Client: What is the target, and where does the binder sit?

Consultant: It is a DUF2922 domain-containing protein from Lacticaseibacillus. The binder, a nanobody, covers a largely hydrophobic patch of strand, helix and loop residues.

Client: Here is the target: MNNYVISLVYTNGANVKNTFRISGLTKEITEINALQALQQLPEIGGFVDATGEALFVNPIEADVTQTIKTIYKL

And the starting nanobody: QVQLVESGGGLVQAGDSLRLSCAASGRTSSIDIMAWFRQAPGKEREFVAAIFWSSGSTYYADSVRGRFTISKDNAKNTVNLRMNSLKSEDTAIYYCAAYEFPFDSSYNIENLLKYWGQGTQVTVSS

Backbone model:
């Protein structure tokens, strides 16, 4: 069922890596949709750590992973 | 489409607690983030709290951190905002929002889909 997972990877203002992961996706994710998601997550606003540092400052990449499970039975 | 219905607003005294709920219905399996915003009279709408649906990770505006708690109930498709130690400055209309990344589209250029509830009034008297 969960064929695709996308990871949106950022660094904060101190170059610490923070990743937002979306799973449960059943359709192929296009390059354009992945890059738009990467740009749009920070636009929601308010994503800070416990010290008030913004988590999603420098967009790095969008990683898309497909998992294929094949089951054979007698 | 997603429909959002807030409940739990009301008039309370400073120092009181209040619990808001937001029930999502319709095509809810595609919701990625749920959030609360508020708008006080004469002010711009501001972020309050958010929860990432799949991970359960939570985020808060500085003004409410330590006093408010956002949580979700996957079985009921609801998000809750528990508001403790309320101040007169917390007086606002509180809006539930839901966000969907349109990854199921086969064509380019779908913006992040955003759905709003109707809002619920919270009034904190001193």

Consultant: Numbering is sequential along each chain, not by an antibody scheme. No binder here has been made or tested; structures and outcomes alike are computed.

Client: The first step is Phe52Gly+Phe101Ile+Pro102Lys. In CDR2, Phe52 meets target Phe20, Phe47 and Phe56. In CDR3, Phe101 meets target Phe20, Ile22, Ala37 and Leu41, while Pro102 has no steady partner. Does this reduce predicted affinity?

Consultant: Yes, it reduces it, and no reliable pose emerges. Losing two rings probably leaves the hydrophobic patch poorly covered.

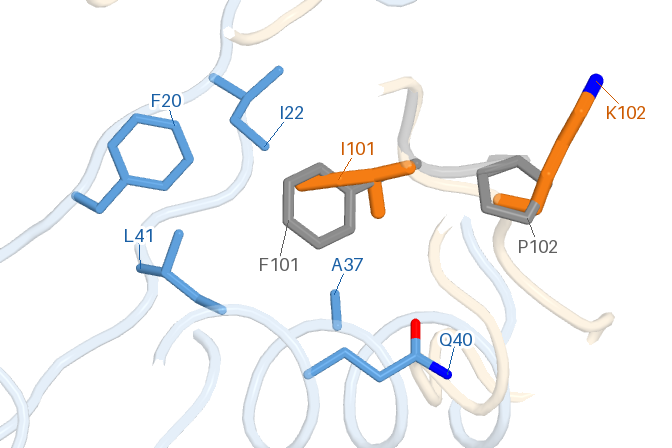
Phe101Ile+Pro102Lys on the earlier pose near target Phe20 and Leu41, with old side chains gray, new ones orange and target residues blue. The close-ups each come from a single predicted structure, whose polar contacts are dashed; the text goes by what most predictions agree on, which may be fewer bonds.

Client: Phe103 in CDR3 nestles among target Ile6, Ile22, Leu25, Ile29, Asn33 and Ala37; binder Asn111 hydrogen-bonds to target Gln40. Briefly: Phe103Tyr+Asn111Gln and binding?

Consultant: Impairs it, by prediction, with the placement uncertain. An added hydroxyl may be costly to bury in that greasy pocket.

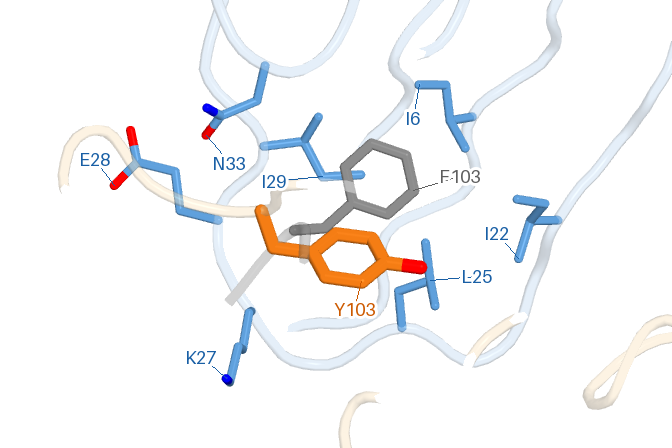
Phe103Tyr among target Ile6, Ile22, Leu25 and Ile29.

Client: Phe52Tyr+Phe103Tyr alters the rings facing the target's phenylalanines and that same pocket. Can you tell me whether it improves or worsens binding?

Consultant: It is predicted to worsen it. There is no dependable pose, but hydroxyls in nonpolar surroundings are again suspect.

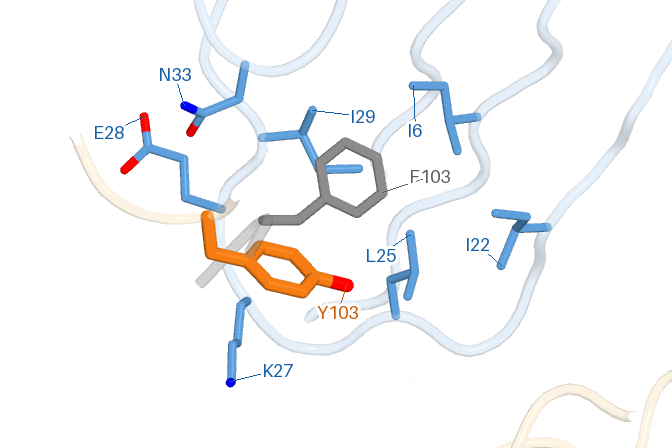
Phe103Tyr beside target Leu25, Ile29 and Asn33.

Client: In CDR3, Ile109 grazes target Gln36, and Asn111 has its bond to target Gln40. Is Ile109Val+Asn111Leu predicted to bind more strongly?

Consultant: Yes, it appears to, and becomes the current lead. Val109 makes no lasting contact, while Leu111 lies against target Asn33, Gln36 and Ala37. Packing along the helix may outweigh the lost hydrogen bond.

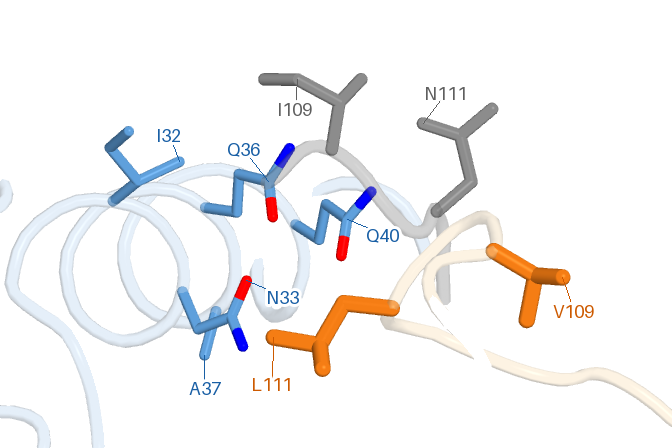
Ile109Val+Asn111Leu near target Asn33, Gln36, Ala37 and Gln40.

Client: Ile33 in CDR1 touches target Phe20 and Phe47. In CDR3, Glu110 brushes target Gln40; Leu112 bonds to it through the backbone and meets target Ile44. Claim: Ile33Val+Glu110Asn+Leu112Ser and the current lead bind about equally. True or false?

Consultant: False; predicted binding is far worse, with no settled pose. Smaller side chains at 33 and 112 probably surrender hydrophobic contact.

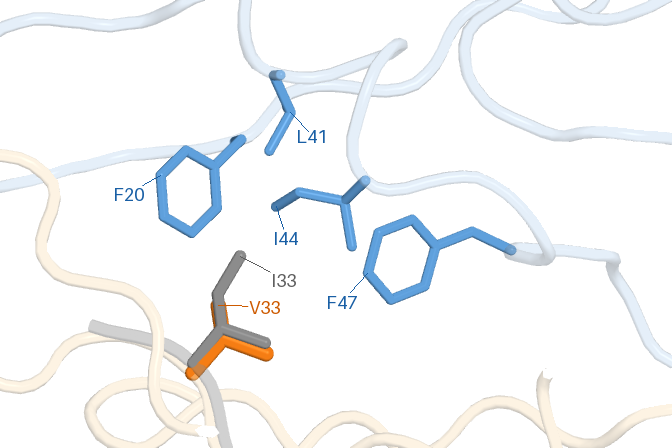
Ile33Val on the earlier pose, near target Phe20 and Phe47.

Client: Binder Asp32 touches target Ile22, and binder Asp104 now hydrogen-bonds to target Thr26 and Lys27. Does Asp32Trp+Asp104Ala reduce affinity?

Consultant: Yes, predicted affinity falls sharply, and the variant cannot be placed reliably. Alanine lacks aspartate's bonding side chain, and tryptophan may crowd the interface.

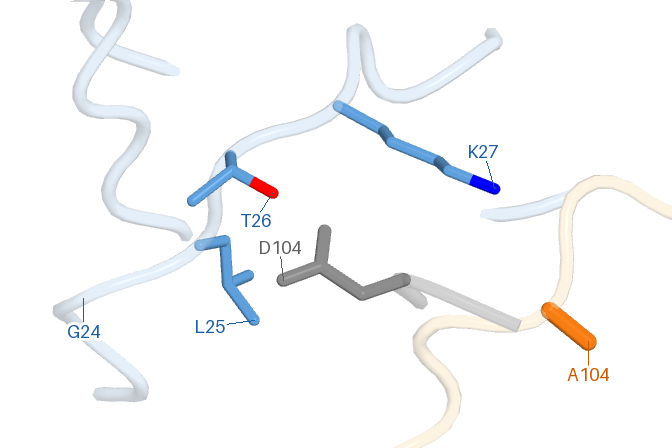
Asp104Ala on the earlier pose, beside target Thr26 and Lys27.

Client: In CDR2, Phe52 still meets the target's phenylalanines, while Ser55 and Gly56 lack steady partners. Briefly: Phe52Val+Ser55Gly+Gly56Ala and binding?

Consultant: Improves it in the prediction, making this the current lead. The pose shifts, and Val52 keeps only target Phe20. Binder Ser54 gains a hydrogen bond to target Ser23, and binder Tyr59 reaches target Phe20, though binder Ile33, Ala50 and Phe101 lose some packing. The reseating may explain the gain; no single edit can be credited.

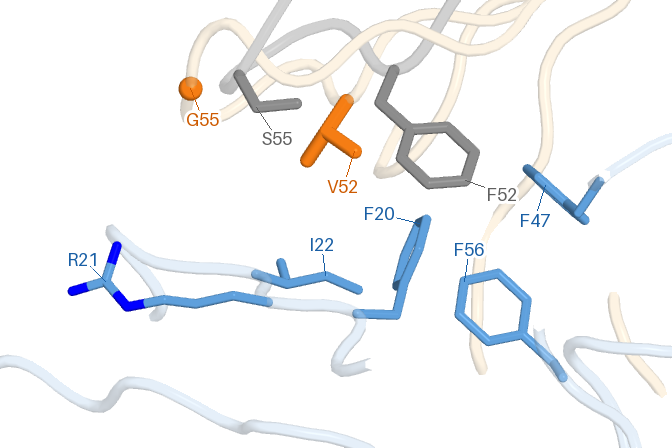
Phe52Val+Ser55Gly near target Phe20, Phe47 and Phe56.

Client: Binder Ile33, Ser54 and Val109 touch target Phe20, Ser23 and, faintly, Gln36, respectively. Does Ile33Leu+Ser54Lys+Val109Leu improve or worsen binding?

Consultant: It greatly worsens predicted binding. Yet Leu33 keeps target Phe20, Lys54 still bonds to target Ser23, and Leu109 reaches target Ile32. Binder Phe101 loses target Gln40, but the contacts hardly explain such a drop.

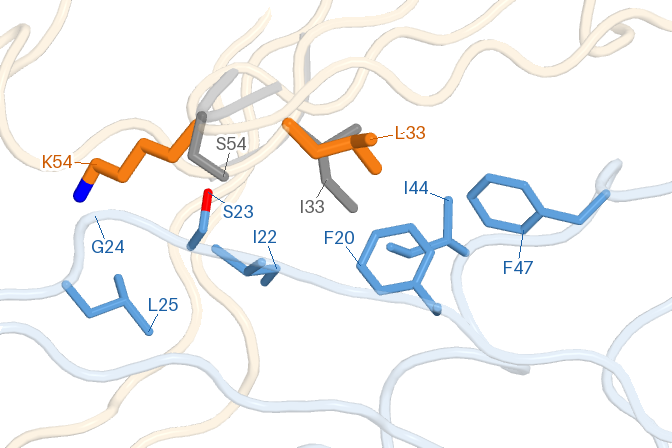
Ile33Leu+Ser54Lys near target Phe20, Ser23 and Leu25.

Client: Tyr59 in CDR2 covers target Phe20, Phe47, Leu55 and Phe56; binder Phe101 meets target Ile22, Ala37, Gln40 and Leu41. Is Tyr59Arg+Phe101Met predicted to bind more strongly?

Consultant: No, far more weakly, with no trustworthy pose. A charge and a flexible chain probably substitute poorly for rings on these nonpolar surfaces.

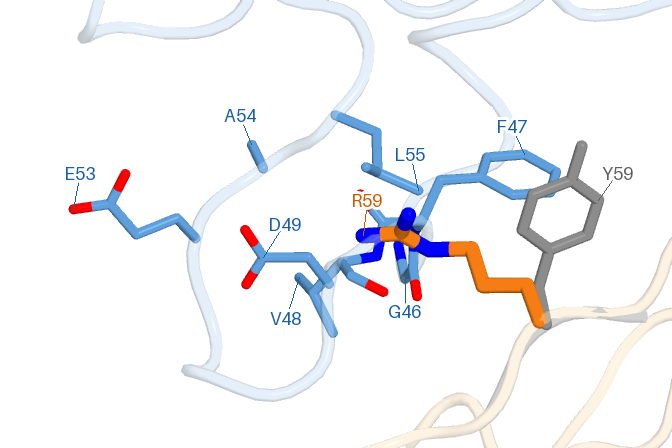
Tyr59Arg on the earlier pose, near target Phe47 and Leu55.

Client: The backbones of binder Pro102 and Glu110 now bond to target Asn33 and Gln40, respectively. Claim: Pro102Thr+Glu110Thr binds about as well as the current lead. True or false?

Consultant: False; it is computed to bind far worse, and its placement is unclear. Proline's rigidity may be needed to aim the flanking phenylalanines.

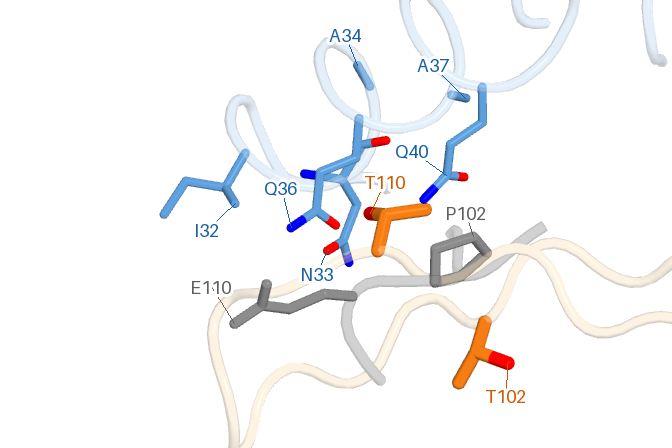
Pro102Thr+Glu110Thr on the earlier pose, near target Asn33 and Gln40.

Client: Binder Glu110 has that backbone bond to target Gln40, which binder Leu111 now only skims. Does Glu110Leu+Leu111Val reduce affinity?

Consultant: No, predicted affinity is about the same, so the current lead stays. Leu110 keeps the bond and adds contact with target Asn33 and Gln36, while Val111 stays peripheral. Binder Leu112 gains a backbone bond to target Gln40 as binder Phe101 loses touch with it, so the changes may cancel.

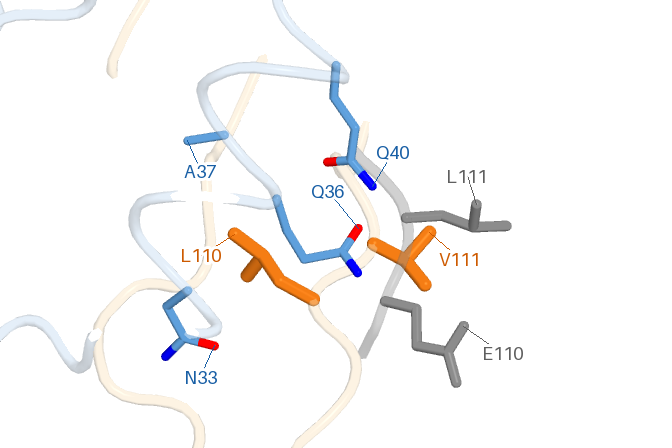
Glu110Leu+Leu111Val beside target Asn33, Gln36 and Gln40.

Client: Binder Ile33 rests on target Phe20, and binder Glu110 bonds to target Gln40. Briefly: Ile33Tyr+Glu110Tyr and binding?

Consultant: Impairs it severely, by prediction, leaving no credible pose. Tyrosine may be too bulky at 33, though the edits cannot be separated.

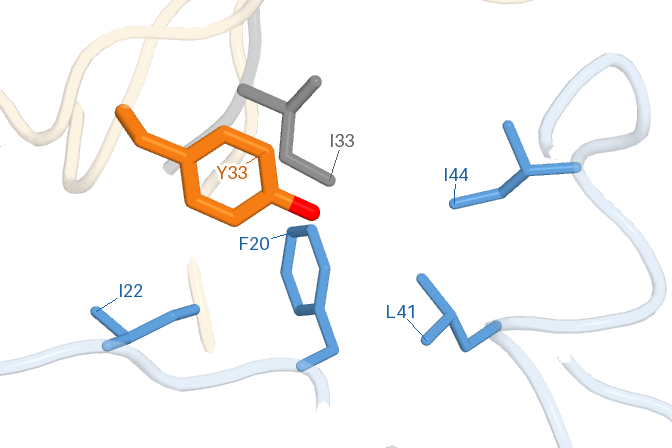
Ile33Tyr near target Phe20, Ile22, Leu41 and Ile44.

Client: Tyr99 in CDR3 leans on target Ile44, and binder Leu111 grazes target Gln40. Can you tell me whether Tyr99Arg+Leu111Phe improves or worsens binding?

Consultant: It worsens modelled binding greatly. The new contacts are uncertain, but a charge against isoleucine is a plausible cause, as is extra bulk at 111.

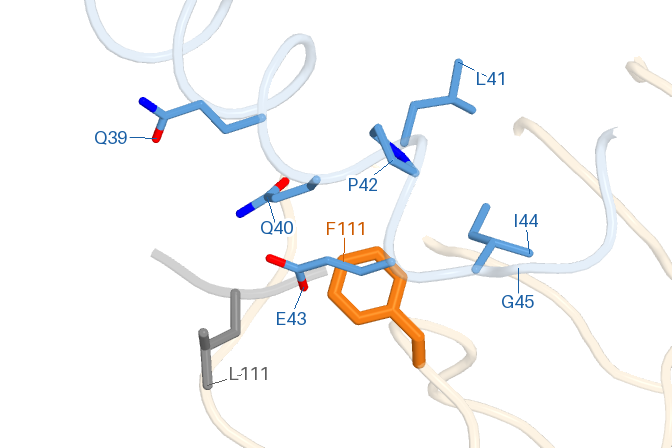
Leu111Phe on the earlier pose, near target Gln40 and Ile44.

Client: Binder Phe103 fills its pocket around target Ile6 and Leu25, and binder Glu110 bonds to target Gln40. Is Phe103Tyr+Glu110Asp predicted to bind more strongly?

Consultant: No, far more weakly, without a reliable pose. Every variant carrying Tyr103 has lost ground, suggesting the pocket rejects a hydroxyl, although that edit never appears alone.

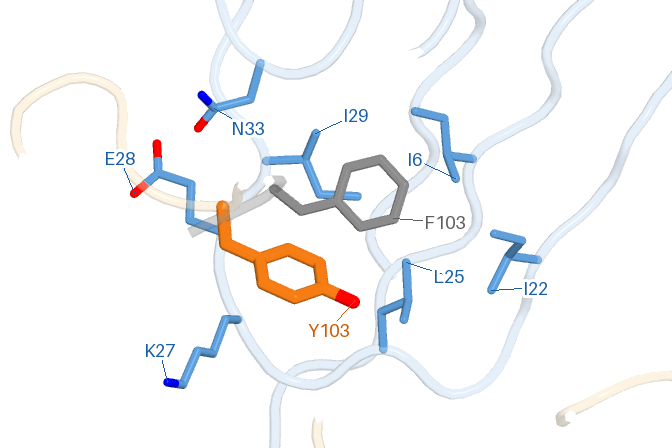
Phe103Tyr among target Ile6, Ile22 and Leu25.

Client: Binder Ser54 bonds to target Ser23, and binder Tyr99 touches target Ile44. Claim: Ser54Asn+Tyr99Phe and the current lead bind about equally. True or false?

Consultant: False; the variant is predicted to bind better and becomes the current lead. Asn54 keeps only a backbone bond to target Ser23, and Phe99 still meets target Ile44. No new contact explains the gain, but shedding a hydroxyl may ease burial.

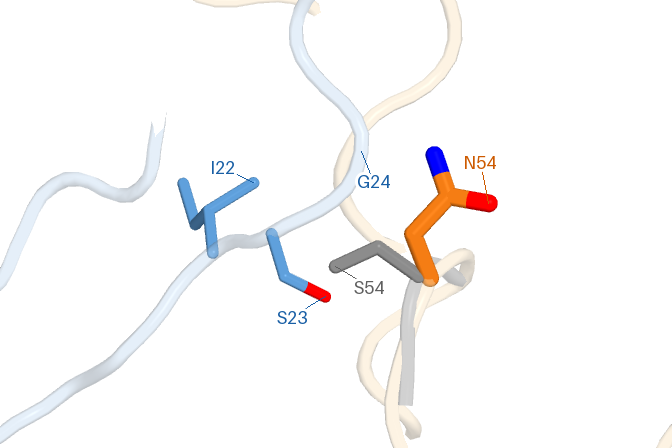
Ser54Asn beside target Ile22, Ser23 and Gly24.

Client: Binder Tyr59 covers the target's phenylalanines and Leu55, while binder Leu111 skims target Gln40. Does Tyr59Arg+Leu111Ala reduce affinity?

Consultant: Yes, it reduces predicted affinity. The pose shifts; Arg59 bonds to the backbone of target Thr19 and keeps target Phe20, but loses target Phe47, Leu55 and Phe56. That bond and new packing elsewhere apparently fail to compensate.

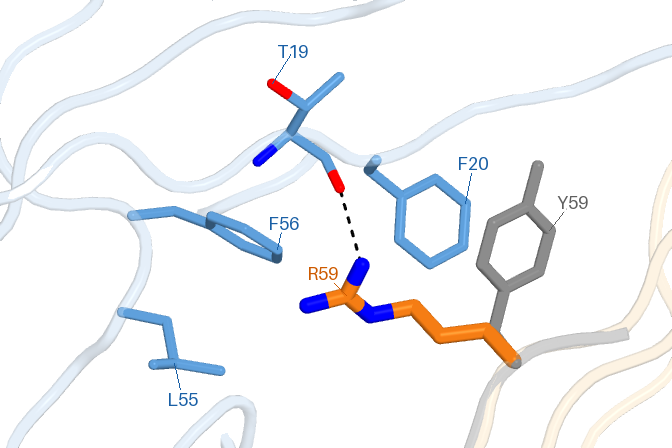
Tyr59Arg near target Thr19 and Phe20, with the old binder laid onto the new pose.

Client: In CDR2, Ala50 scarcely reaches target Phe47, and Val52 touches target Phe20. Briefly: Ala50Thr+Val52Asp and binding?

Consultant: Improves it, by prediction, and both edits are kept. Thr50 contacts target Phe20 and Phe47, while Asp52 touches target Ile22 and hydrogen-bonds to target Ser23's backbone and side chain. Binder Asn54 loses its bond there, and framework Phe37 gains target Ile44 and Gly46. Threonine plausibly takes over the packing while aspartate anchors the polar edge.

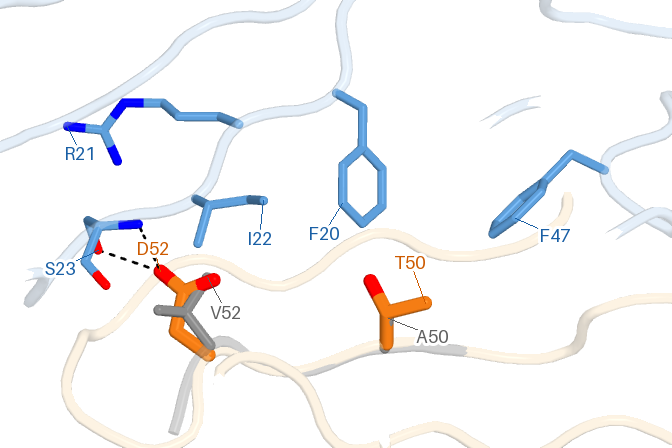
Ala50Thr+Val52Asp near target Phe20, Ser23 and Phe47, with the old binder laid onto the new pose.

Client: Which design is best overall?

Consultant: That last one, predicted to bind far better than the start, with a confidently modelled interface. It carries Ala50Thr+Phe52Asp+Ser54Asn+Ser55Gly+Gly56Ala+Tyr99Phe+Ile109Val+Asn111Leu.

Its sequence is: QVQLVESGGGLVQAGDSLRLSCAASGRTSSIDIMAWFRQAPGKEREFVATIDWNGASTYYADSVRGRFTISKDNAKNTVNLRMNSLKSEDTAIYYCAAFEFPFDSSYNVELLLKYWGQGTQVTVSS

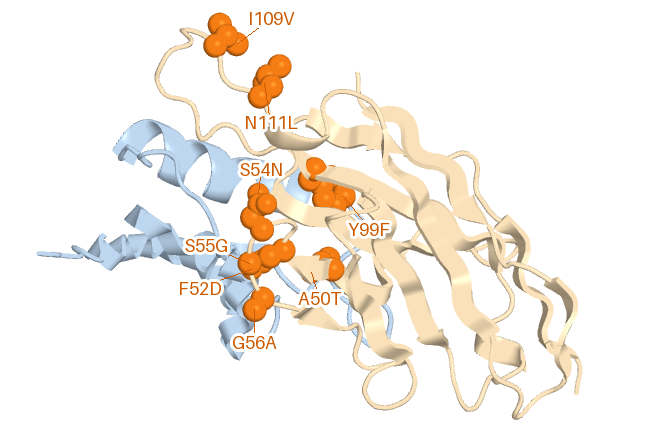
The final complex, target pale blue and binder pale orange, with side chains that differ from the start as orange spheres.

Client: What does this target want from a binder?

Consultant: The predictions favor a hydrophobic CDR3: Phe103 in the pocket of target Ile6, Ile22, Leu25 and Ile29, Phe101 against target Ala37 and Leu41, Pro102 between those rings, and Phe99 and Leu112 on target Ile44. Binder Ile33, Thr50 and Tyr59, with framework Phe37 and Phe47, cover the target's phenylalanines.

They favor polar groups where partners wait: binder Asp52 at target Ser23, and binder Asp104 in a salt bridge with target Lys27. Binder positions 110 and 112 hold target Gln40 through their backbones.

Since edits come in groups, individual blame is inferred. Still, the predictions disfavor tyrosine at 103, arginine at 59 or 99, serine at 112, and replacing binder Ile33, Phe101, Pro102 or Asp104.